Interviewer: The target is a metal dependent phosphohydrolase from Ilyobacter: MYINSNYREENRLTGLLSPSEIIGIFQKDYIENLGREKVKRYLLENLLMKLHAVDSSEALFHLKMVGEVSALLSRKYGFSEYKINKIEFFAKIHDLGKIGIPGKILNKPGKLTADEFEVVKEHTEIGYHLISKFGFSKMGENIIRYHHEKWNGKGYRGLVEREIPIEARIVSIADVYDALRMKRTYKEPFTHETAVEIIKEGRGEDFDPELVDIFLKCHQEIKVMYNTKFN

The starting nanobody is: QGQLVESGGGLVQPGGSLRLSCADAGSYDSLYIMGWYRQAPGKERELVARIYRKGSTNYADFVKGRFTISRDNAKSTLYLQMNSLKPEDTAMYYCAKTVLEEDRGVQDYWGQGTRVTVSA

Co-folded model of the target and the binder:
């Protein structure tokens, strides 16, 4: 059994796949026939296809850069190459659970209602459940589930400080930096210097203070990554 | 997220002063920056001043110490104190805020603007 691209055609699913439909794509029998490395590629390809629905070149840049910034921070923190590669991979797919969020909510212009925001929050649990079915990596599960946690405990699940897995704390910084550097409606992206100031202001609040200090020591390397644009 | 509402604009002579206010009914939990921008006729909108969540500030070069941005968290109000006004400060002044909206990315919200006219 392999994933059928027609399974996800618009209108039949109203633009949204349920968690059970996503799990069906990655059925255990299919995974066991393809092997773990092919399943990892399949997960990435499916996430990229979903994200490409809007702007494929910009979506690929987002995935690449969140992964690369996370890898740099992980290296500076002192992780082994093996762990760095895992963090990079799962950082690229940290938003996998958005497959389960209605597009009309995710792409809504203007402010979300409180009820709509609660729906968006579920992408972390949806992604966690998808990954946990495969048993690939606890580190990957942690990144997907907890990348919206804040050091001060005001994140999605209310974990505080060291309760948040270190890998999720790393990806949180990378995700926010990338979001600040991306093109925005009506306005130029924030400059590197402004993004750095925002992350610095989040030290000990949104972000792990030790990881912010690491980010500040290597922020010029990150700037260079974005100056090469899409190559 | 409530509407940003500016007030305090008006007509003033060169050398005069105005204080702009911006009422914000929204939450500060995900707030990154508040700021004042201006747009003169035929020109693009440009930054005047910004204040970060923890109170650090940044000013455009043309301000040259004449303007001060501040925030009153108890009143959820942003201010721009404008002194030593010049005719070239004539513009529509806008309040803006930048927030991170979970997985919708960085979002900017704008007020409707308040007009400042500096004329001899």
């Amino acid at each position: 059994m392999y994933i059928n691209s027609n399974y996800r055609e618009e209108n039949r699913l109203t633009g949204l796949l349920s968690p059970s439909e996503i799990i069906g794509i990655f059925q255990k029998d299919y995974i066991e026939n393809l092997g773990r490395e092919k399943v990892k590629r399949y997960l990435l390809e499916n996430l990229l296809m979903k994200l490409h629905a809007v702007d494929s070149s910009e979506a690929l840049f987002h995935l690449k850069m969140v992964g690369e910034v996370s890898a740099l921070l992980s290296r500076k923190y002192g992780f082994s190459e093996y762990k760095i590669n895992k963090i990079e991979f799962f950082a690229k797919i940290h938003d996998l659970g958005k497959i389960g969020i209605p597009g009309k909510i995710l792409n809504k212009p203007g402010k979300l209602t409180a009820d709509e925001f609660e729906v968006v929050k579920e992408h972390t649990e949806i992604g966690y459940h998808l990954i946990s079915k495969f048993g690939f990596s606890k580190m990957g599960e942690n990144i997907i589930r907890y990348h919206h946690e804040k050091w001060n405990g005001k994140g999605y699940r209310g974990l505080v400080e060291r309760e948040i897995p270190i890998e999720a704390r790393i990806v949180s910084i990378a995700d926010v930096y990338d979001a600040l550097r991306m093109k925005r409606t009506y306005k130029e992206p924030f400059t590197h210097e402004t993004a750095v100031e925002i992350i610095k202001e989040g030290r000990g609040e949104d972000f792990d203070p030790e990881l912010v200090d690491i980010f500040l020591k290597c922020h010029q390397e990150i700037k260079v990554m974005y100056n090469t644009k899409f190559n | 997220q409530g509407q940003l509402v500016e007030s305090g604009g008006g007509l003033v002579q060169p050398g005069g002063s105005l204080r702009l206010s911006c009422a914000d009914a929204g939450s500060y939990d995900s707030l990154y920056i508040m700021g004042w921008y201006r747009q003169a006729p035929g020109k693009e909108r440009e930054l005047v001043a910004r204040i970060y969540r923890k109170g650090s500030t940044n000013y455009a070069d043309f301000v040259k110490g004449r303007f001060t941005i501040s925030r009153d968290n108890a009143k959820s109000t942003l201010y721009l104190q404008m002194n030593s006004l010049k005719p070239e400060d004539t513009a529509m002044y806008y309040c803006a805020k930048t927030v991170l909206e979970e997985d919708r990315g960085v979002q900017d919200y704008w007020g409707q603007g308040t007009r400042v006219t500096v004329s001899a």

Designer: All structures and effects on binding here are a model's predictions, not measurements.

Interviewer: Numbering sequentially along each chain, how does changing binder arginine 53 to leucine alter the interaction?

Designer: The predicted interaction is greatly diminished. Arg53, in CDR2, forms a salt bridge with target Asp206. The variant cannot be placed reliably, but leucine has no charge, so losing that pairing is the likely cause. The starting design remains our reference.

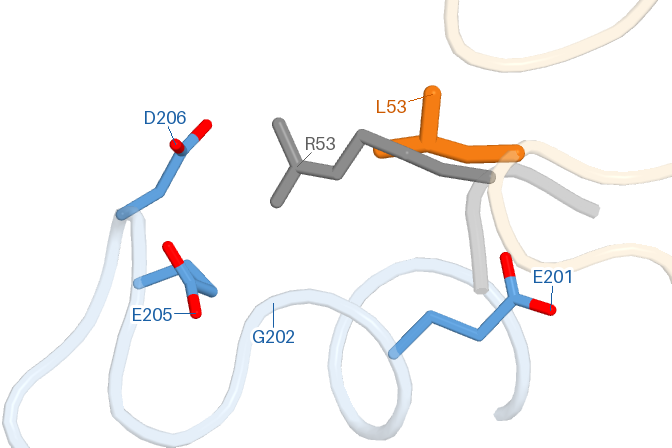
Arginine 53 to leucine, with the old side chain gray, the new one orange, and target Glu201, Glu205 and Asp206 blue. Throughout, dashed lines are the polar contacts of just the one model drawn; some don't hold up in repeat predictions, and the text doesn't count them.

Interviewer: What do lysine 54 to glycine and arginine 104 to aspartate do together?

Designer: They loosen the modelled interaction. In CDR2, Lys54 lies against target Glu201 and Glu205, while Arg104 in CDR3 hydrogen-bonds to the target backbone at Lys108 and Gly110. Glycine removes a side chain, and aspartate cannot donate hydrogen bonds as arginine does. No dependable complex emerges, and either substitution could be responsible.

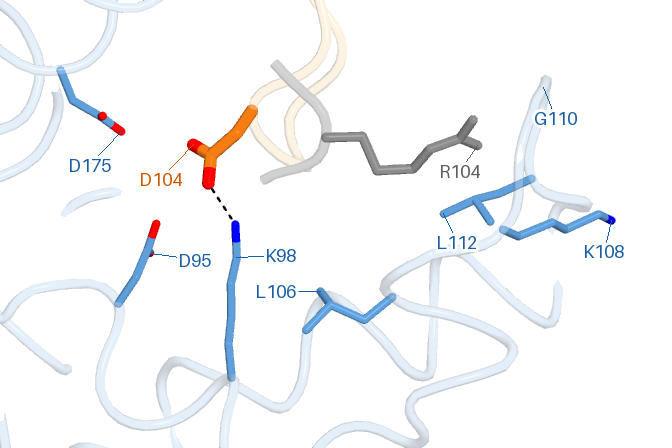
Arginine 104 to aspartate, with target Lys108, Gly110 and Leu112.

Interviewer: Is tyrosine 52 to asparagine expected to enhance or reduce affinity?

Designer: It is expected to reduce it. This CDR2 ring rests on a target helix, across Glu197, Ile198 and Glu201. The variant's placement is uncertain, but asparagine is probably too small and polar to cover that surface.

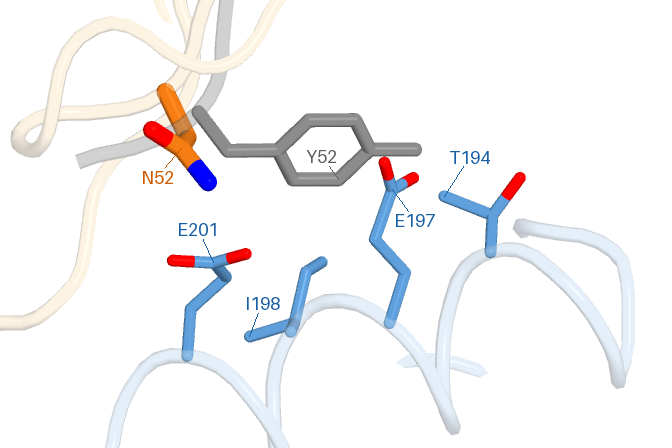
Tyrosine 52 to asparagine, with target Glu197, Ile198 and Glu201.

Interviewer: What would you anticipate from serine 30 to tyrosine?

Designer: Essentially no change in predicted binding. Ser30, in CDR1, only grazes target Lys150, and tyrosine just brushes that residue and target Phe117. The position seems too peripheral for a ring to help, so the reference keeps serine.

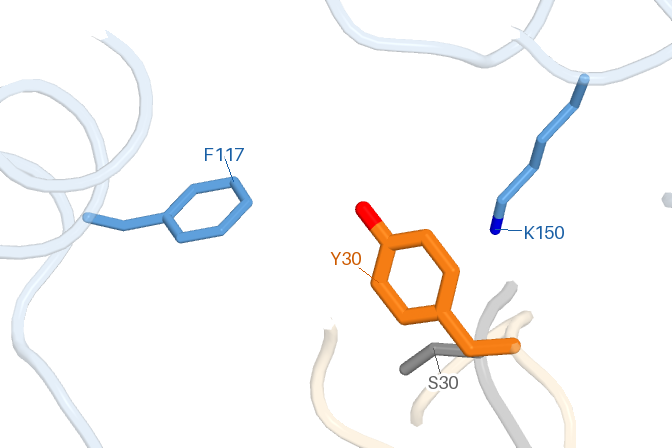
Serine 30 to tyrosine, with target Phe117 and Lys150.

Interviewer: Is the tyrosine 32 to serine variant a stronger binder?

Designer: No, it is predicted to bind about as well. Tyr32, in CDR1, sits against target Val176 and Ile198, whereas serine makes no lasting contact. Packing shifts elsewhere too, but the contacts do not clearly explain why the loss is tolerated. Tyrosine stays.

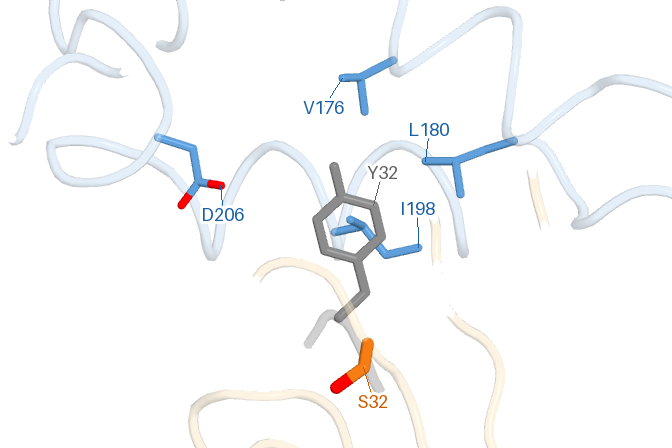
Tyrosine 32 to serine, with target Val176, Leu180 and Ile198.

Interviewer: Which way does affinity move with tyrosine 32 to leucine plus aspartate 108 to arginine?

Designer: Downward, in the prediction. Asp108, in CDR3, forms a salt bridge with target Arg184, so arginine would put like charges together. Since position 32 tolerates serine, I suspect the charge reversal, though it is not isolated and the complex is too uncertain to inspect.

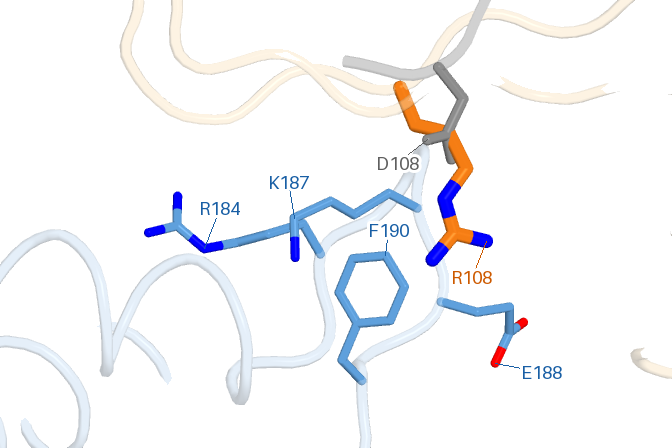
Aspartate 108 to arginine, with target Arg184 and Lys187.

Interviewer: How do lysine 54 to asparagine and aspartate 108 to tyrosine alter the interaction?

Designer: The computed interaction is sharply diminished, with no trustworthy arrangement of the two proteins. The binder loses a positive charge beside target Glu201 and Glu205, and a negative one beside target Arg184. Both losses plausibly matter, but their shares cannot be separated.

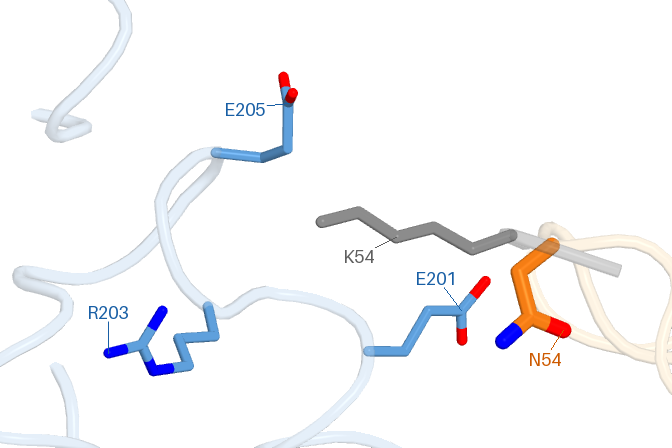
Lysine 54 to asparagine, with target Glu201, Arg203 and Glu205.

Interviewer: What does serine 56 to isoleucine do to the interaction?

Designer: It is predicted to loosen it. Ser56, in CDR2, hydrogen-bonds to target Glu197 and Glu201. Where isoleucine would sit is unclear, but a branched hydrocarbon cannot replace those bonds and probably suits this acidic patch poorly.

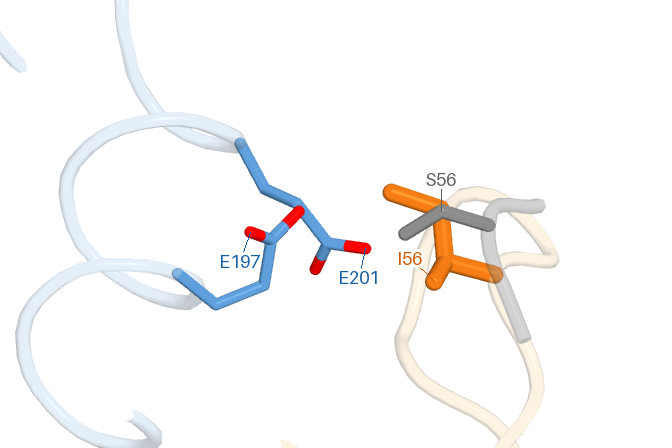
Serine 56 to isoleucine, with target Glu197 and Glu201.

Interviewer: Should aspartate 103 to glutamate enhance or reduce affinity?

Designer: It is expected to do neither. This CDR3 residue keeps its backbone hydrogen bond with target Lys98 and its packing against target Val120, but loses a hydrogen bond to target Tyr156. The preserved charge and contacts may be enough. The reference is still the starting design.

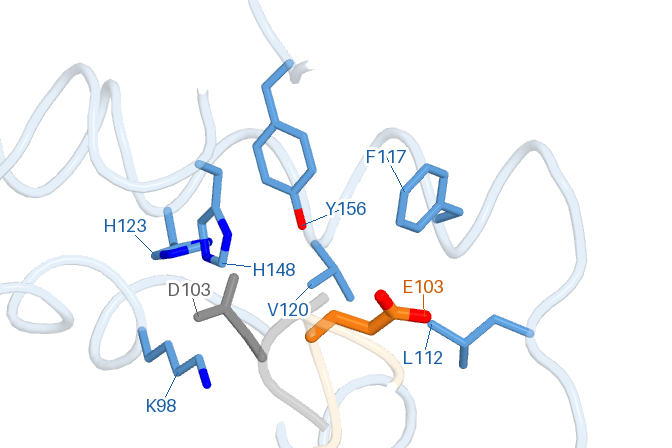
Aspartate 103 to glutamate, with target Lys98, Val120 and Tyr156.

Interviewer: What outcome would you anticipate for serine 56 to lysine?

Designer: A large improvement in predicted binding. Lysine trades serine's hydrogen bonds for a salt bridge with target Glu197, and also lies against that residue. Together with the isoleucine result, this suggests that the patch rewards complementary charge more than bulk. Binder Tyr37 loses its packing on target Lys187, but this design becomes the reference.

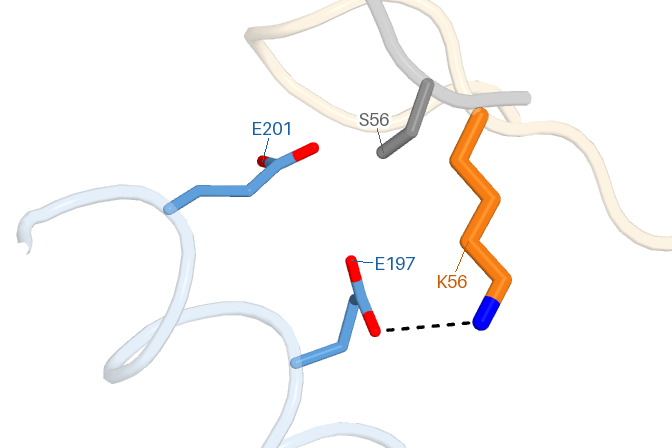
Serine 56 to lysine, with target Glu197 and Glu201.

Interviewer: On that background, does tyrosine 52 to phenylalanine give a stronger binder?

Designer: Yes, stronger as modelled. Both rings contact target Thr194, Glu197, Ile198 and Glu201, so local contacts do not explain the gain. Elsewhere, among other shifts, binder Leu100 gains packing against target Val176, and binder Glu102 a hydrogen bond to target His148. Given the asparagine result, I infer that the ring matters and the hydroxyl is dispensable. Phe52 joins the reference.

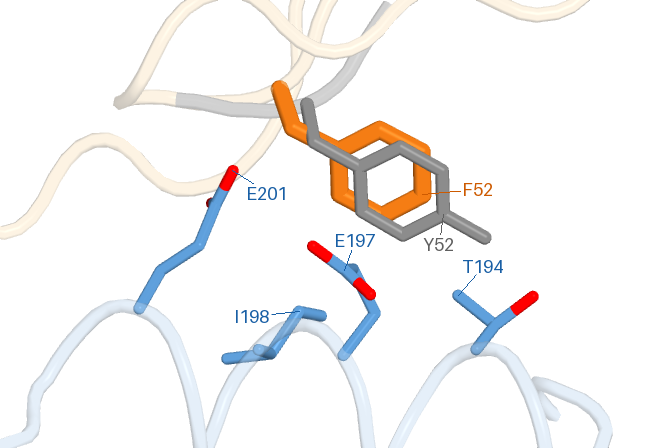
Tyrosine 52 to phenylalanine, with target Thr194, Glu197, Ile198 and Glu201.

Interviewer: Where does affinity go with tyrosine 32 to serine and valine 106 to isoleucine?

Designer: Predicted affinity goes down. Ser32 gives up the ring's contacts with target Val176, Leu180 and Ile198, while Ile106, in CDR3, meets target Ala179, Leu180 and Arg184 just as valine does. Some polar contacts form elsewhere, but binder Arg50 loses its hydrogen bond to target Thr194, and binder Asp103 its salt bridge with target Lys98. Ser32 is tolerated in the starting design, but this background differs, so I cannot blame isoleucine alone. Neither is kept.

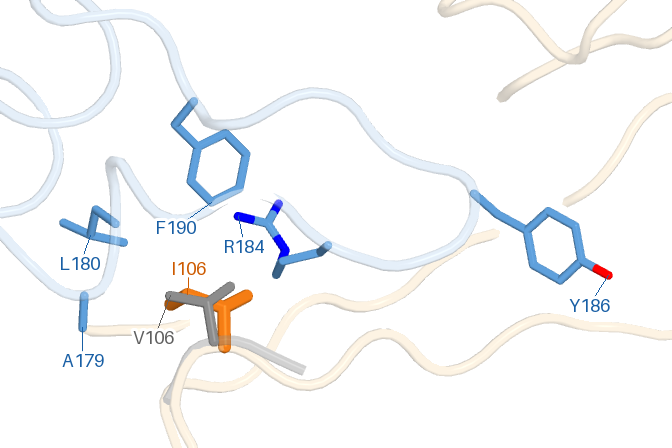
Valine 106 to isoleucine, with target Ala179, Leu180 and Arg184.

Interviewer: How is the interaction altered by lysine 54 to asparagine with aspartate 108 to isoleucine?

Designer: It is greatly diminished in the prediction. In the reference, Lys54 forms a salt bridge with target Glu205, and Asp108 pairs with target Arg184 and Lys187. The variant has no reliable bound structure. As with the earlier substitutions at these positions, removing both charges probably accounts for the decline.

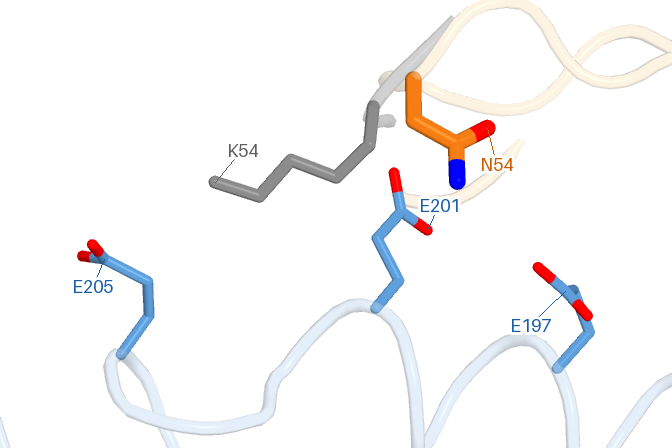
Lysine 54 to asparagine, with target Glu197, Glu201 and Glu205.

Interviewer: What do threonine 98 to aspartate and glutamate 102 to proline do?

Designer: They tighten the modelled interaction. Both are in CDR3. Asp98 keeps threonine's contact with target Phe190 and adds salt bridges to target Arg184 and Lys187. Pro102 stays against target Tyr156 but loses glutamate's contacts with target His148. The new charge appears to suit that basic patch, and proline may stiffen the loop, but neither can take the credit alone. Both enter the reference.

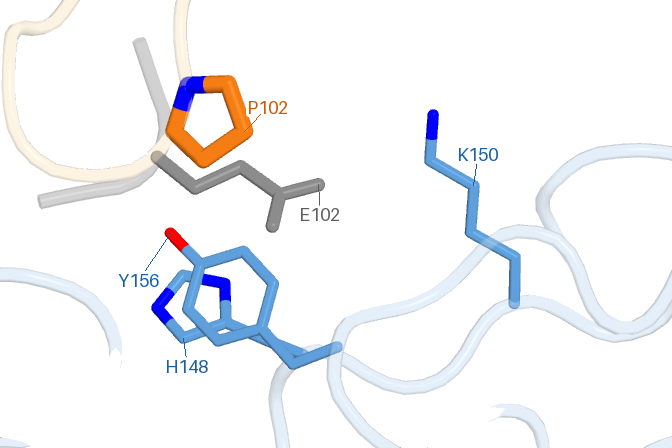
Glutamate 102 to proline, with target His148 and Tyr156.

Interviewer: Is serine 30 to glycine expected to enhance or reduce affinity?

Designer: It is expected to do neither. Serine has no persistent target contact here, and glycine only skims target Lys150. As with tyrosine, this suggests that the position contributes little. The reference is unchanged.

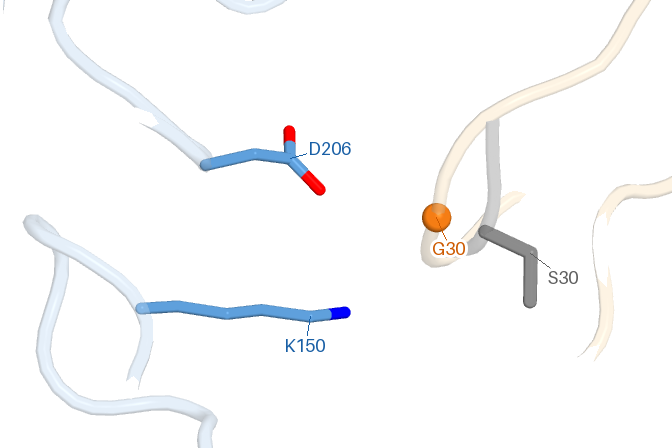
Serine 30 to glycine, with target Lys150 and Asp206.

Interviewer: Which design ranks best overall?

Designer: The one combining serine 56 to lysine, tyrosine 52 to phenylalanine, threonine 98 to aspartate and glutamate 102 to proline. It is predicted to bind far better than the start, with a confidently modelled interface.

Its sequence is: QGQLVESGGGLVQPGGSLRLSCADAGSYDSLYIMGWYRQAPGKERELVARIFRKGKTNYADFVKGRFTISRDNAKSTLYLQMNSLKPEDTAMYYCAKDVLEPDRGVQDYWGQGTRVTVSA

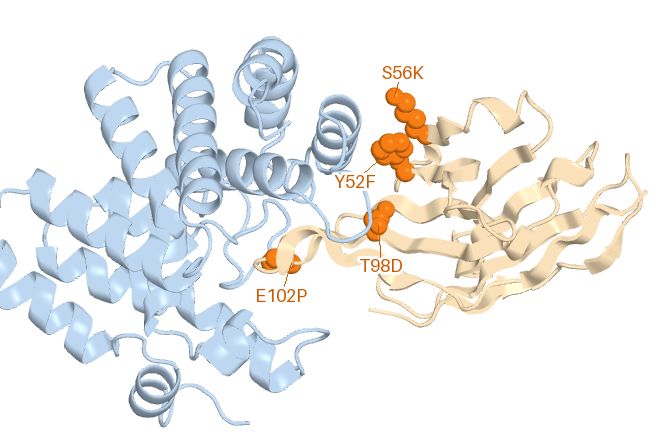
The whole final complex, with the target pale blue, the binder pale orange and the side chains that differ from the start as orange spheres.

Interviewer: What does this target want from a binder?

Designer: The predictions favor matching two oppositely charged patches. In CDR2, positive Arg53, Lys54 and Lys56 face the target's acidic stretch from Glu197 to Asp206. In CDR3, negative Asp98 and Asp108 face the target's Arg184 and Lys187, with Asp98 making the salt bridges in the best design and favored together with Pro102.

They also favor an aromatic ring at binder position 52, preferably phenylalanine. The binder's nonpolar Ile33, Leu100 and Val106 cover target Val176, Leu180, Phe190 and Ile198, while binder Arg104 hydrogen-bonds to a target loop's backbone. Binder position 30 appears permissive.

The predictions argue against leucine at 53, isoleucine at 56 and asparagine at 52. They also disfavor removing or reversing the charges at 54, 104 and 108, or combining Ser32 with Ile106, although that evidence comes from paired substitutions.